# Minibinder variants against a Bacillales HTH-type transcriptional regulator

The target is a helix-turn-helix (HTH) type transcriptional regulator from Bacillales, and the sequence used may represent one domain of it. The site is mostly helical, with a short loop, a group of aromatic and aliphatic side chains, and several charged residues.

Target sequence: MSASRDKKQLLEQLNETERQIADRISDNMNTFGVSSTVGRLLGIIYMNREPMTLDDLAEATGMSKTRMSQVMRQMISLNIAEKEHVKGSRKEHYNVENDYVQTFVSLFTTNWREVISKNRQFANKLQREIDEVAAASDGSVEVDQKIAELRKELDEWVAYYNWISRLVEFFESGDIFSAVPIERSDKGEDT

The binder has 64 residues. Its helix 1 supplies most of the interface, with further contacts from the following loop and helices 2 and 3.

Starting binder sequence: SRREMIQLELMFKFQMVMVAKKNVDVDPGDEEAREFYNKLMDAFIDFARENGYDMHANLVEAER

The two are predicted to dock like this:
Amino acid sequence: MSASRDKKQLLEQLNETERQIADRISDNMNTFGVSSTVGRLLGIIYMNREPMTLDDLAEATGMSKTRMSQVMRQMISLNIAEKEHVKGSRKEHYNVENDYVQTFVSLFTTNWREVISKNRQFANKLQREIDEVAAASDGSVEVDQKIAELRKELDEWVAYYNWISRLVEFFESGDIFSAVPIERSDKGEDT
Amino acid sequence: SRREMIQLELMFKFQMVMVAKKNVDVDPGDEEAREFYNKLMDAFIDFARENGYDMHANLVEAER
Repeated sequence: MSASRDKKQLLEQLNETERQIADRISDNMNTFGVSSTVGRLLGIIYMNREPMTLDDLAEATGMSKTRMSQVMRQMISLNIAEKEHVKGSRKEHYNVENDYVQTFVSLFTTNWREVISKNRQFANKLQREIDEVAAASDGSVEVDQKIAELRKELDEWVAYYNWISRLVEFFESGDIFSAVPIERSDKGEDT
Repeated sequence: SRREMIQLELMFKFQMVMVAKKNVDVDPGDEEAREFYNKLMDAFIDFARENGYDMHANLVEAER
């Protein structure tokens, strides 16, 4: 016993190492705005390497199946998980993206497309309202100065979202990976 | 430049808010998600105001 470890102790050490990897994945996902529960499930599913049912998830987390169903809906809404059909089973299975860089790209681009569209529409609405006030202006210096200030702020607002729109396109096109290549530690003999 | 780095951080902090908001919207009864969302909202608003992006902070706070 003291001179050598048995197989059970070594497997327990490897299980602990896998848990640490899952915890790190969870922590990293917090930097993208993912809740601790969502990040934990992402890590668990990622390290399981096979699709998981709600029963599997409930057992792994100690939470109810109802709670797991709710969290999986959140993850699908974020495009970081998807339902997967598994032959020979009538149960729904869930899986996650294997590439955490693609997880970031998906979270980033999906969310910003909606925001950019909303803010462009809002900016157009505000520009029309400012134009209406300007047309009704009595020539007051105070009113004209406020109009000029608001137009400048709005222009900067629009420029900000146009810049982000170009950034979203840079990620979606894959051009980011030409500019900032991902280098892998294993040799690329297979690819 | 310093301004470009502030704008980048503003963008990423708002990204965190958006993701957290989606989690709250899908399950409004999830108190953990709501607490996390509020924490991220506070961080975004504070950062925006500290760096002269009051319009961004005001519009986000109005949605809270």

All structures and outcomes here are computed predictions, and none comes from a binding experiment. Each variant is made from and compared with the reference, the best design up to that point.

1. F12L, in helix 1, leaves predicted binding about the same. The phenylalanine rests against target F104, whereas leucine finds no lasting partner. That aromatic contact appears dispensable, and the starting design remains the reference.

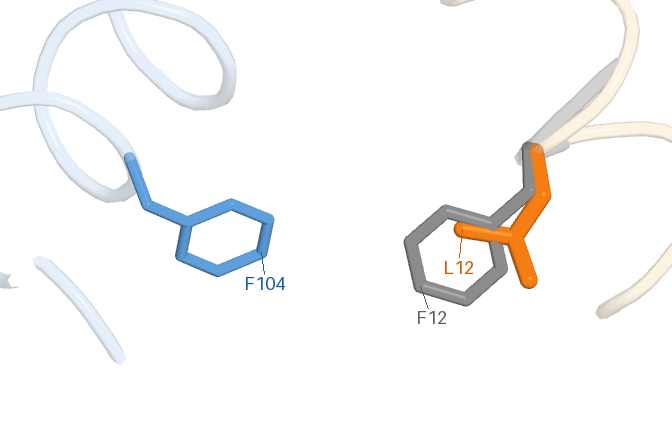
Binder substitution F12L beside target F104, with the old side chain in gray, the new one in orange and target residues in blue. Only one of the repeated predictions is pictured each time, with dashes for its possible hydrogen bonds; a bond that most other predictions lack is treated as absent in the text.

2. With M16V, in helix 1, the binder is predicted to bind far more weakly. Methionine lies across target T31, F32 and G33, where a helix runs into the loop, but the valine variant cannot be placed reliably on the target. A short, β-branched side chain may lack the necessary reach, and it also suits a helix less well. M16 stays.

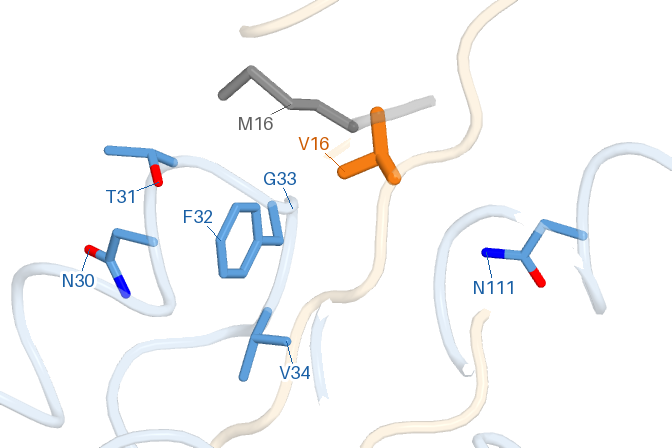
M16V overlaid on the reference pose, near target T31, F32 and G33.

3. K22V, further along helix 1, also gives a design predicted to bind much more weakly. The lysine touches target L78 and hydrogen-bonds to target N111; with valine, no dependable binding arrangement emerges. Lysine offers a long hydrocarbon stem with a charged tip, a combination that valine probably cannot replace. The reference is unchanged.

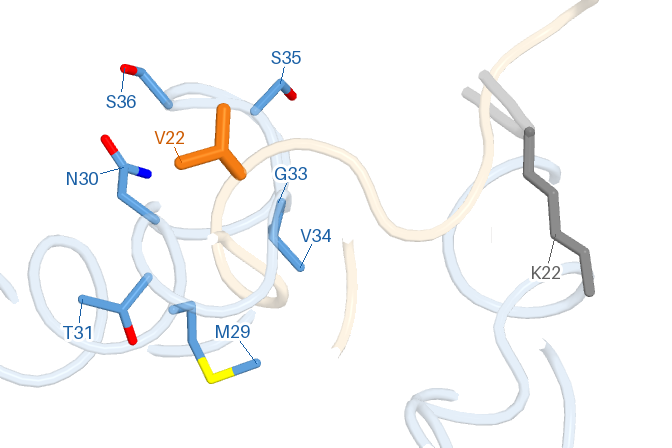
K22V overlaid on the reference pose, with target residues including G33, V34 and S35.

4. M16Q makes little difference to predicted binding. Glutamine covers target T31, F32 and G33 as methionine does, and adds a hydrogen bond to the T31 backbone. Taken with the valine result, this suggests that a long, flexible side chain matters more here than hydrophobicity. The reference keeps methionine.

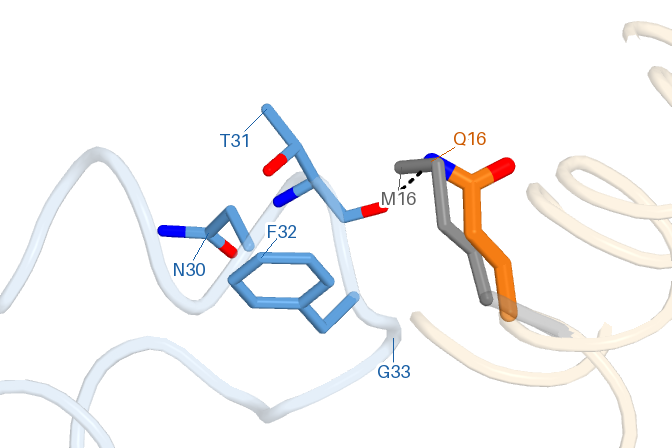
M16Q with target N30, T31, F32 and G33.

5. The F14E variant, altered in helix 1, is predicted to bind far more tightly. Phenylalanine sits against target W112 and V115. Glutamate still touches W112, but also lies against target Y161 and hydrogen-bonds to both Y160 and Y161. The likely explanation is that these tyrosines offer hydrogen bonds that a carboxylate can accept and a phenyl ring leaves unused. Nearby, binder Q15 gains packing against target W112 and loses its bond to the target L107 backbone, while binder F12 leaves target F104. This variant becomes the reference.

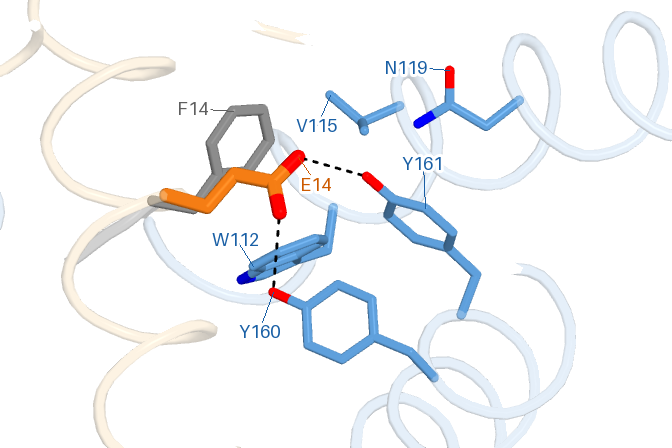
F14E among target W112, V115, Y160 and Y161.

6. R3T and Q7R together, near the start of helix 1, are predicted to make the design bind more weakly. Threonine gives up the salt bridge from binder R3 to target E156, and the side chain at position 7 moves from target Y160 to W163. Elsewhere, binder D27 gains a salt bridge to target R67, but binder D30 and E32 lose hydrogen bonds to target Q74 and T37, and binder E14 loses its packing against target Y161. The cost cannot be assigned to either substitution alone, and neither is kept.

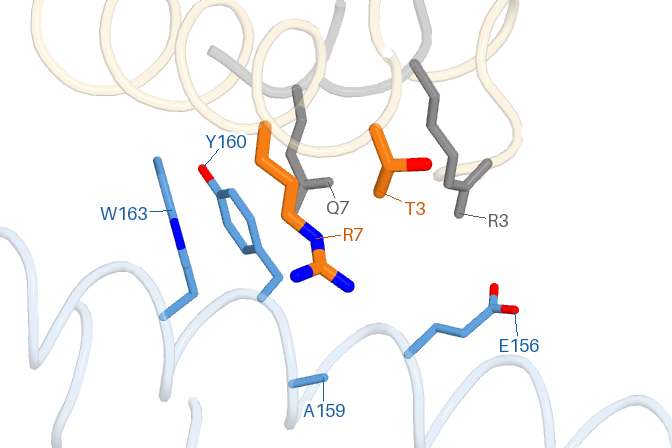
R3T and Q7R with target E156, Y160 and W163.

7. Much weaker binding is predicted for K22A. In the current reference, the lysine contacts target L78 and N111, hydrogen-bonds to N111 and forms a salt bridge with target E114. The alanine variant docks differently, with position 22 against target F104 and F108. As with valine, shortening the side chain and removing its charge seems to take away something that holds helix 1 in place. K22 is retained.

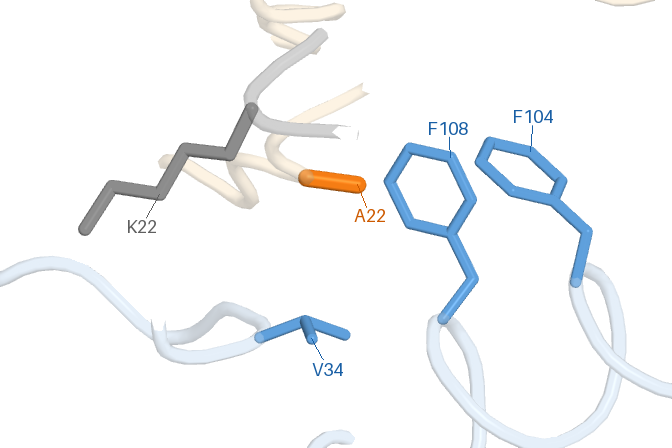
K22A with target V34, F104 and F108, the reference binder overlaid on the variant's pose.

8. Combining M16V with N23S, both in helix 1, yields a binder predicted to bind far more weakly. In the reference, M16 covers target T31 to G33, and N23 meets target Q74 through packing and a backbone hydrogen bond. The variant has no trustworthy placement. Because M16V alone is very damaging in variant 2, it could account for this result, leaving the effect of N23S unknown. Both are dropped.

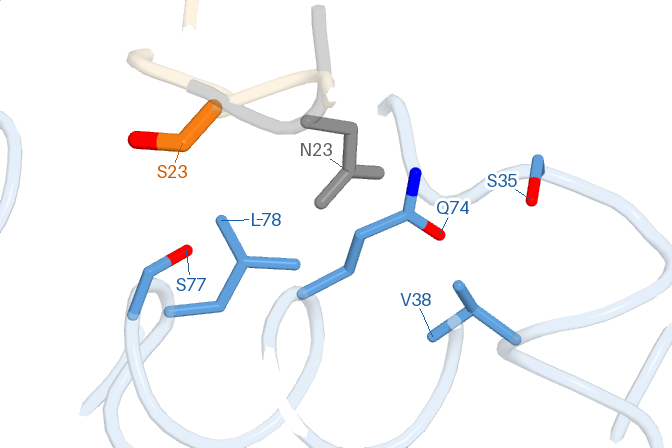
N23S overlaid on the reference pose, near target S35, Q74 and L78.

9. M11Y, in helix 1, is predicted to weaken binding greatly. Methionine nestles among target F108, W112, Y160, W163, I164 and L167, whereas the tyrosine variant yields no convincing complex. This hydrophobic pocket probably accommodates a flexible chain more readily than a rigid ring with a polar tip. The reference keeps M11.

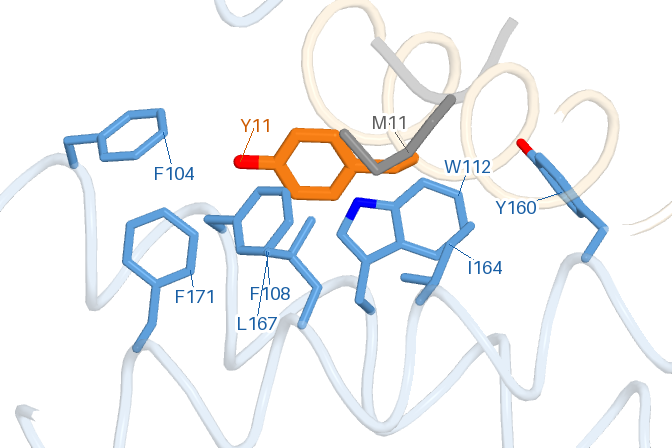
M11Y overlaid on the reference pose, among target F108, W112, Y160, I164 and L167.

10. With M18S and N23Q, both in helix 1, the design is predicted to bind more tightly. Serine trades methionine's packing against target N111, W112 and V115 for a hydrogen bond to N111. Glutamine, one methylene longer than asparagine, keeps the contacts with target Q74 and also reaches target V34 and L78, hydrogen-bonding to S35 and to the backbone of G33 and S35. Binder V19 gains contact with target N111, binder A20 a backbone bond to target G33, and binder D27 a salt bridge to target R67, although binder K22 loses its bond to N111. The new network at the target loop is a plausible source of the gain, but neither substitution is tested alone. Both enter the reference.

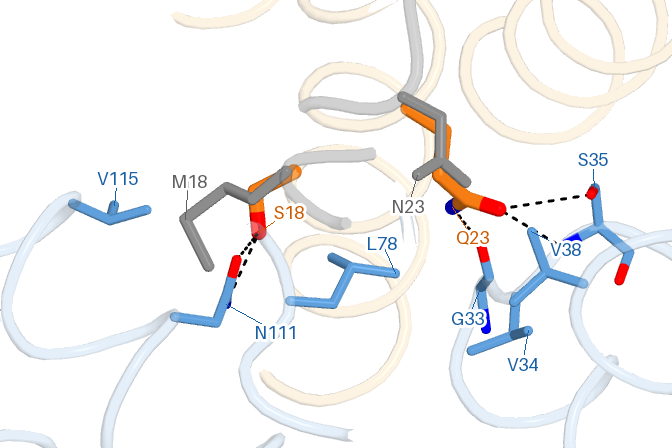
M18S and N23Q with target G33, V34, S35, L78, N111 and V115.

11. In this new background, M16Q is again predicted to bind about as tightly as the reference. Of methionine's packing partners, target T31, F32 and G33, glutamine keeps only G33, but it hydrogen-bonds to the T31 backbone. Binder F12 also comes against T31. These gains and losses may cancel, and the substitution is not carried forward.

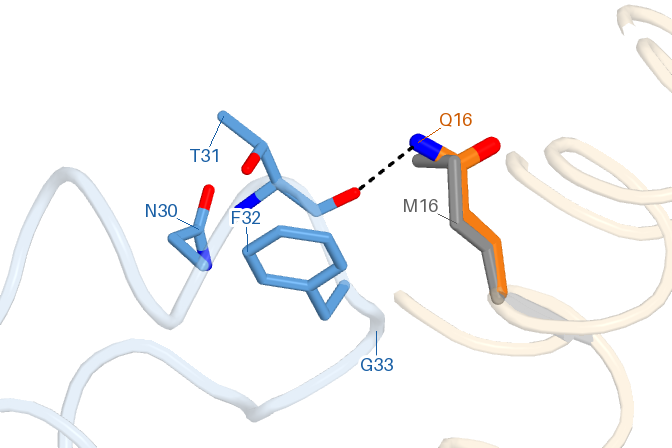
M16Q beside the target stretch from N30 to G33.

12. Predicted binding hardly changes with Q7M. Glutamine touches target Y160 and W163, while methionine touches only Y160; in helix 3, binder M55 picks up target L154. The amide at position 7 appears unnecessary, but replacing it brings no clear benefit, so Q7 stays.

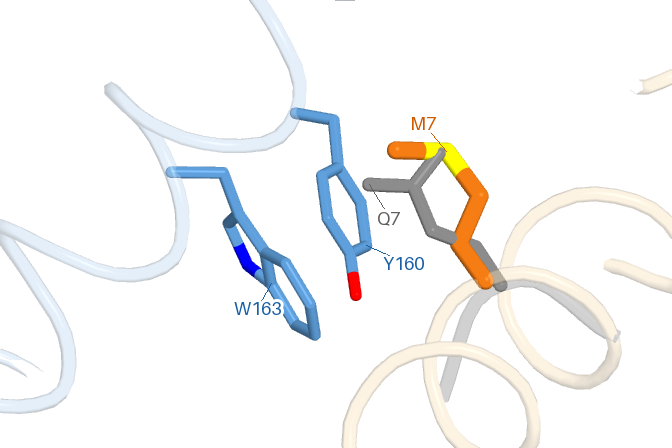
Q7M with target Y160 and W163.

13. The M11E variant is predicted to bind much more weakly. Glutamate gives up most of methionine's pocket, lying instead against target Y160 and Y161 and hydrogen-bonding to Y161. Its neighbours shift too: binder L10 loses target Y160, and binder E14 loses target W112 and its bond to Y160. New salt bridges from binder R3 to target E153 and E156, and a backbone bond from binder Q7 to Y160, do not make up the difference. The cost of burying a charge probably drives the rearrangement, and M11 is retained.

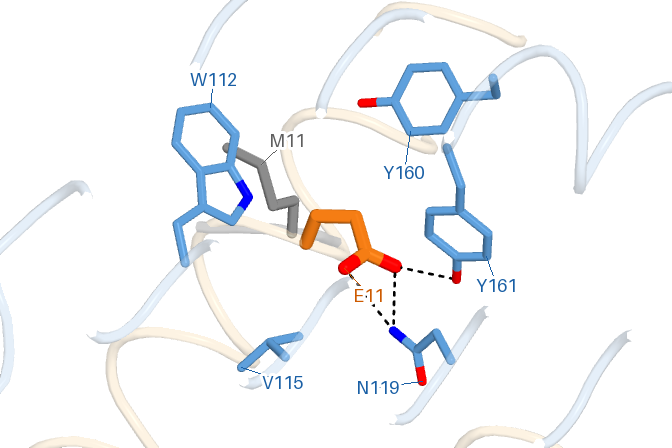
M11E with target W112, Y160 and Y161, the reference binder overlaid on the variant's pose.

14. For L10D, in helix 1, the prediction is far weaker binding. Leucine leans on target Y160, which aspartate only grazes, and neighbouring binder M11 loses contact with target W163. A short, charged side chain likely covers the aromatic surface poorly, and aspartate may also destabilize the helix. The reference keeps L10.

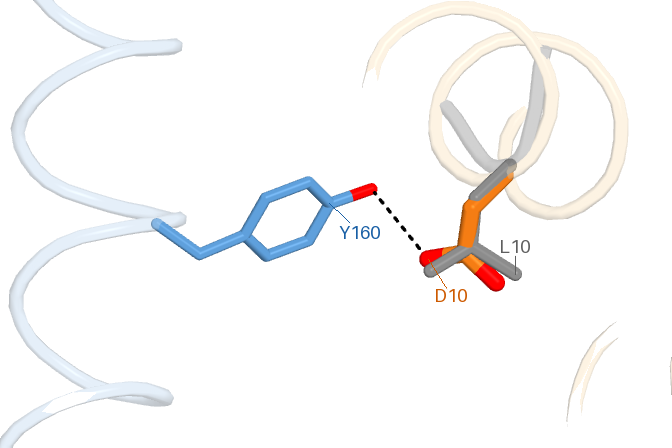
L10D next to target Y160.

15. Q15F, in helix 1, produces a design predicted to bind more tightly. Glutamine contacts target F108 and W112; phenylalanine keeps both and extends to target F32 and L107. These surroundings are largely nonpolar, so the ring probably fills them better than an amide does. This variant becomes the reference.

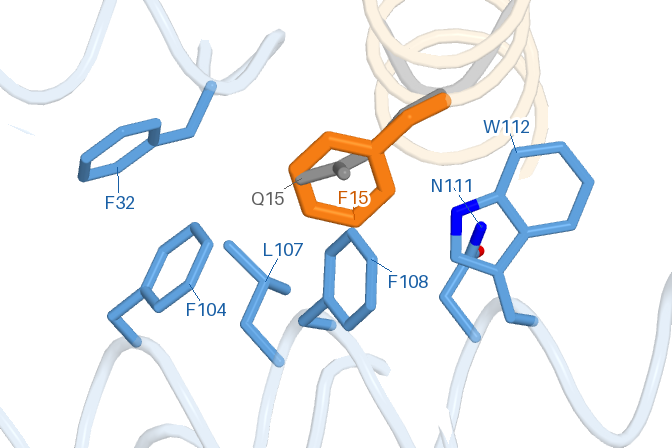
Q15F among target F32, L107, F108 and W112.

The best design overall is variant 15, which carries F14E, Q15F, M18S and N23Q. It is predicted to bind far more tightly than the starting design, and its interface is modelled with confidence.

Final binder sequence: SRREMIQLELMFKEFMVSVAKKQVDVDPGDEEAREFYNKLMDAFIDFARENGYDMHANLVEAER

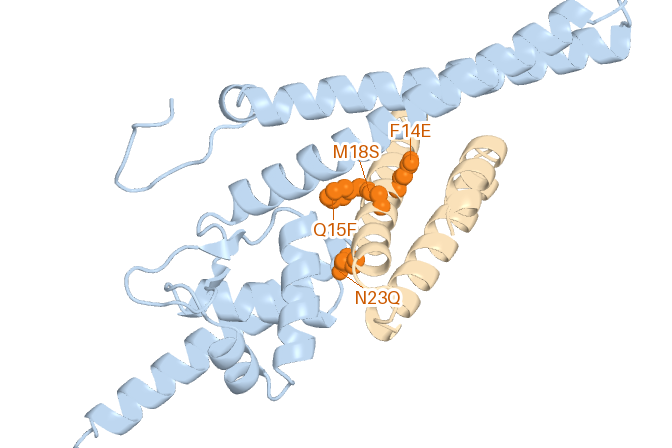
The whole final complex, with the target in pale blue, the binder in pale orange and the side chains that differ from the start as orange spheres.

Against this target, the predictions favor a binder whose helix 1 has a hydrophobic centre: leucine at 10 against target Y160, flexible methionine at 11 in the pocket around target F108 and W112, and phenylalanine at 15 beside it. Polar side chains flank this centre, with glutamate at 14 for target Y160 and Y161, and lysine at 22 spanning target L78 and E114. At the target loop, they favor methionine or glutamine at binder position 16, and glutamine at 23, tested only together with serine at 18.

Binder D27, D30 and E32 pair with target R67, binder F36 covers the target loop, and helix 3 rests on target W157, although no variant tests these positions. Binder positions 7 and 12 tolerate methionine and leucine, respectively. The predictions argue against tyrosine or glutamate at 11, aspartate at 10, valine at 16, small nonpolar residues at 22, and the pairing of R3T with Q7R.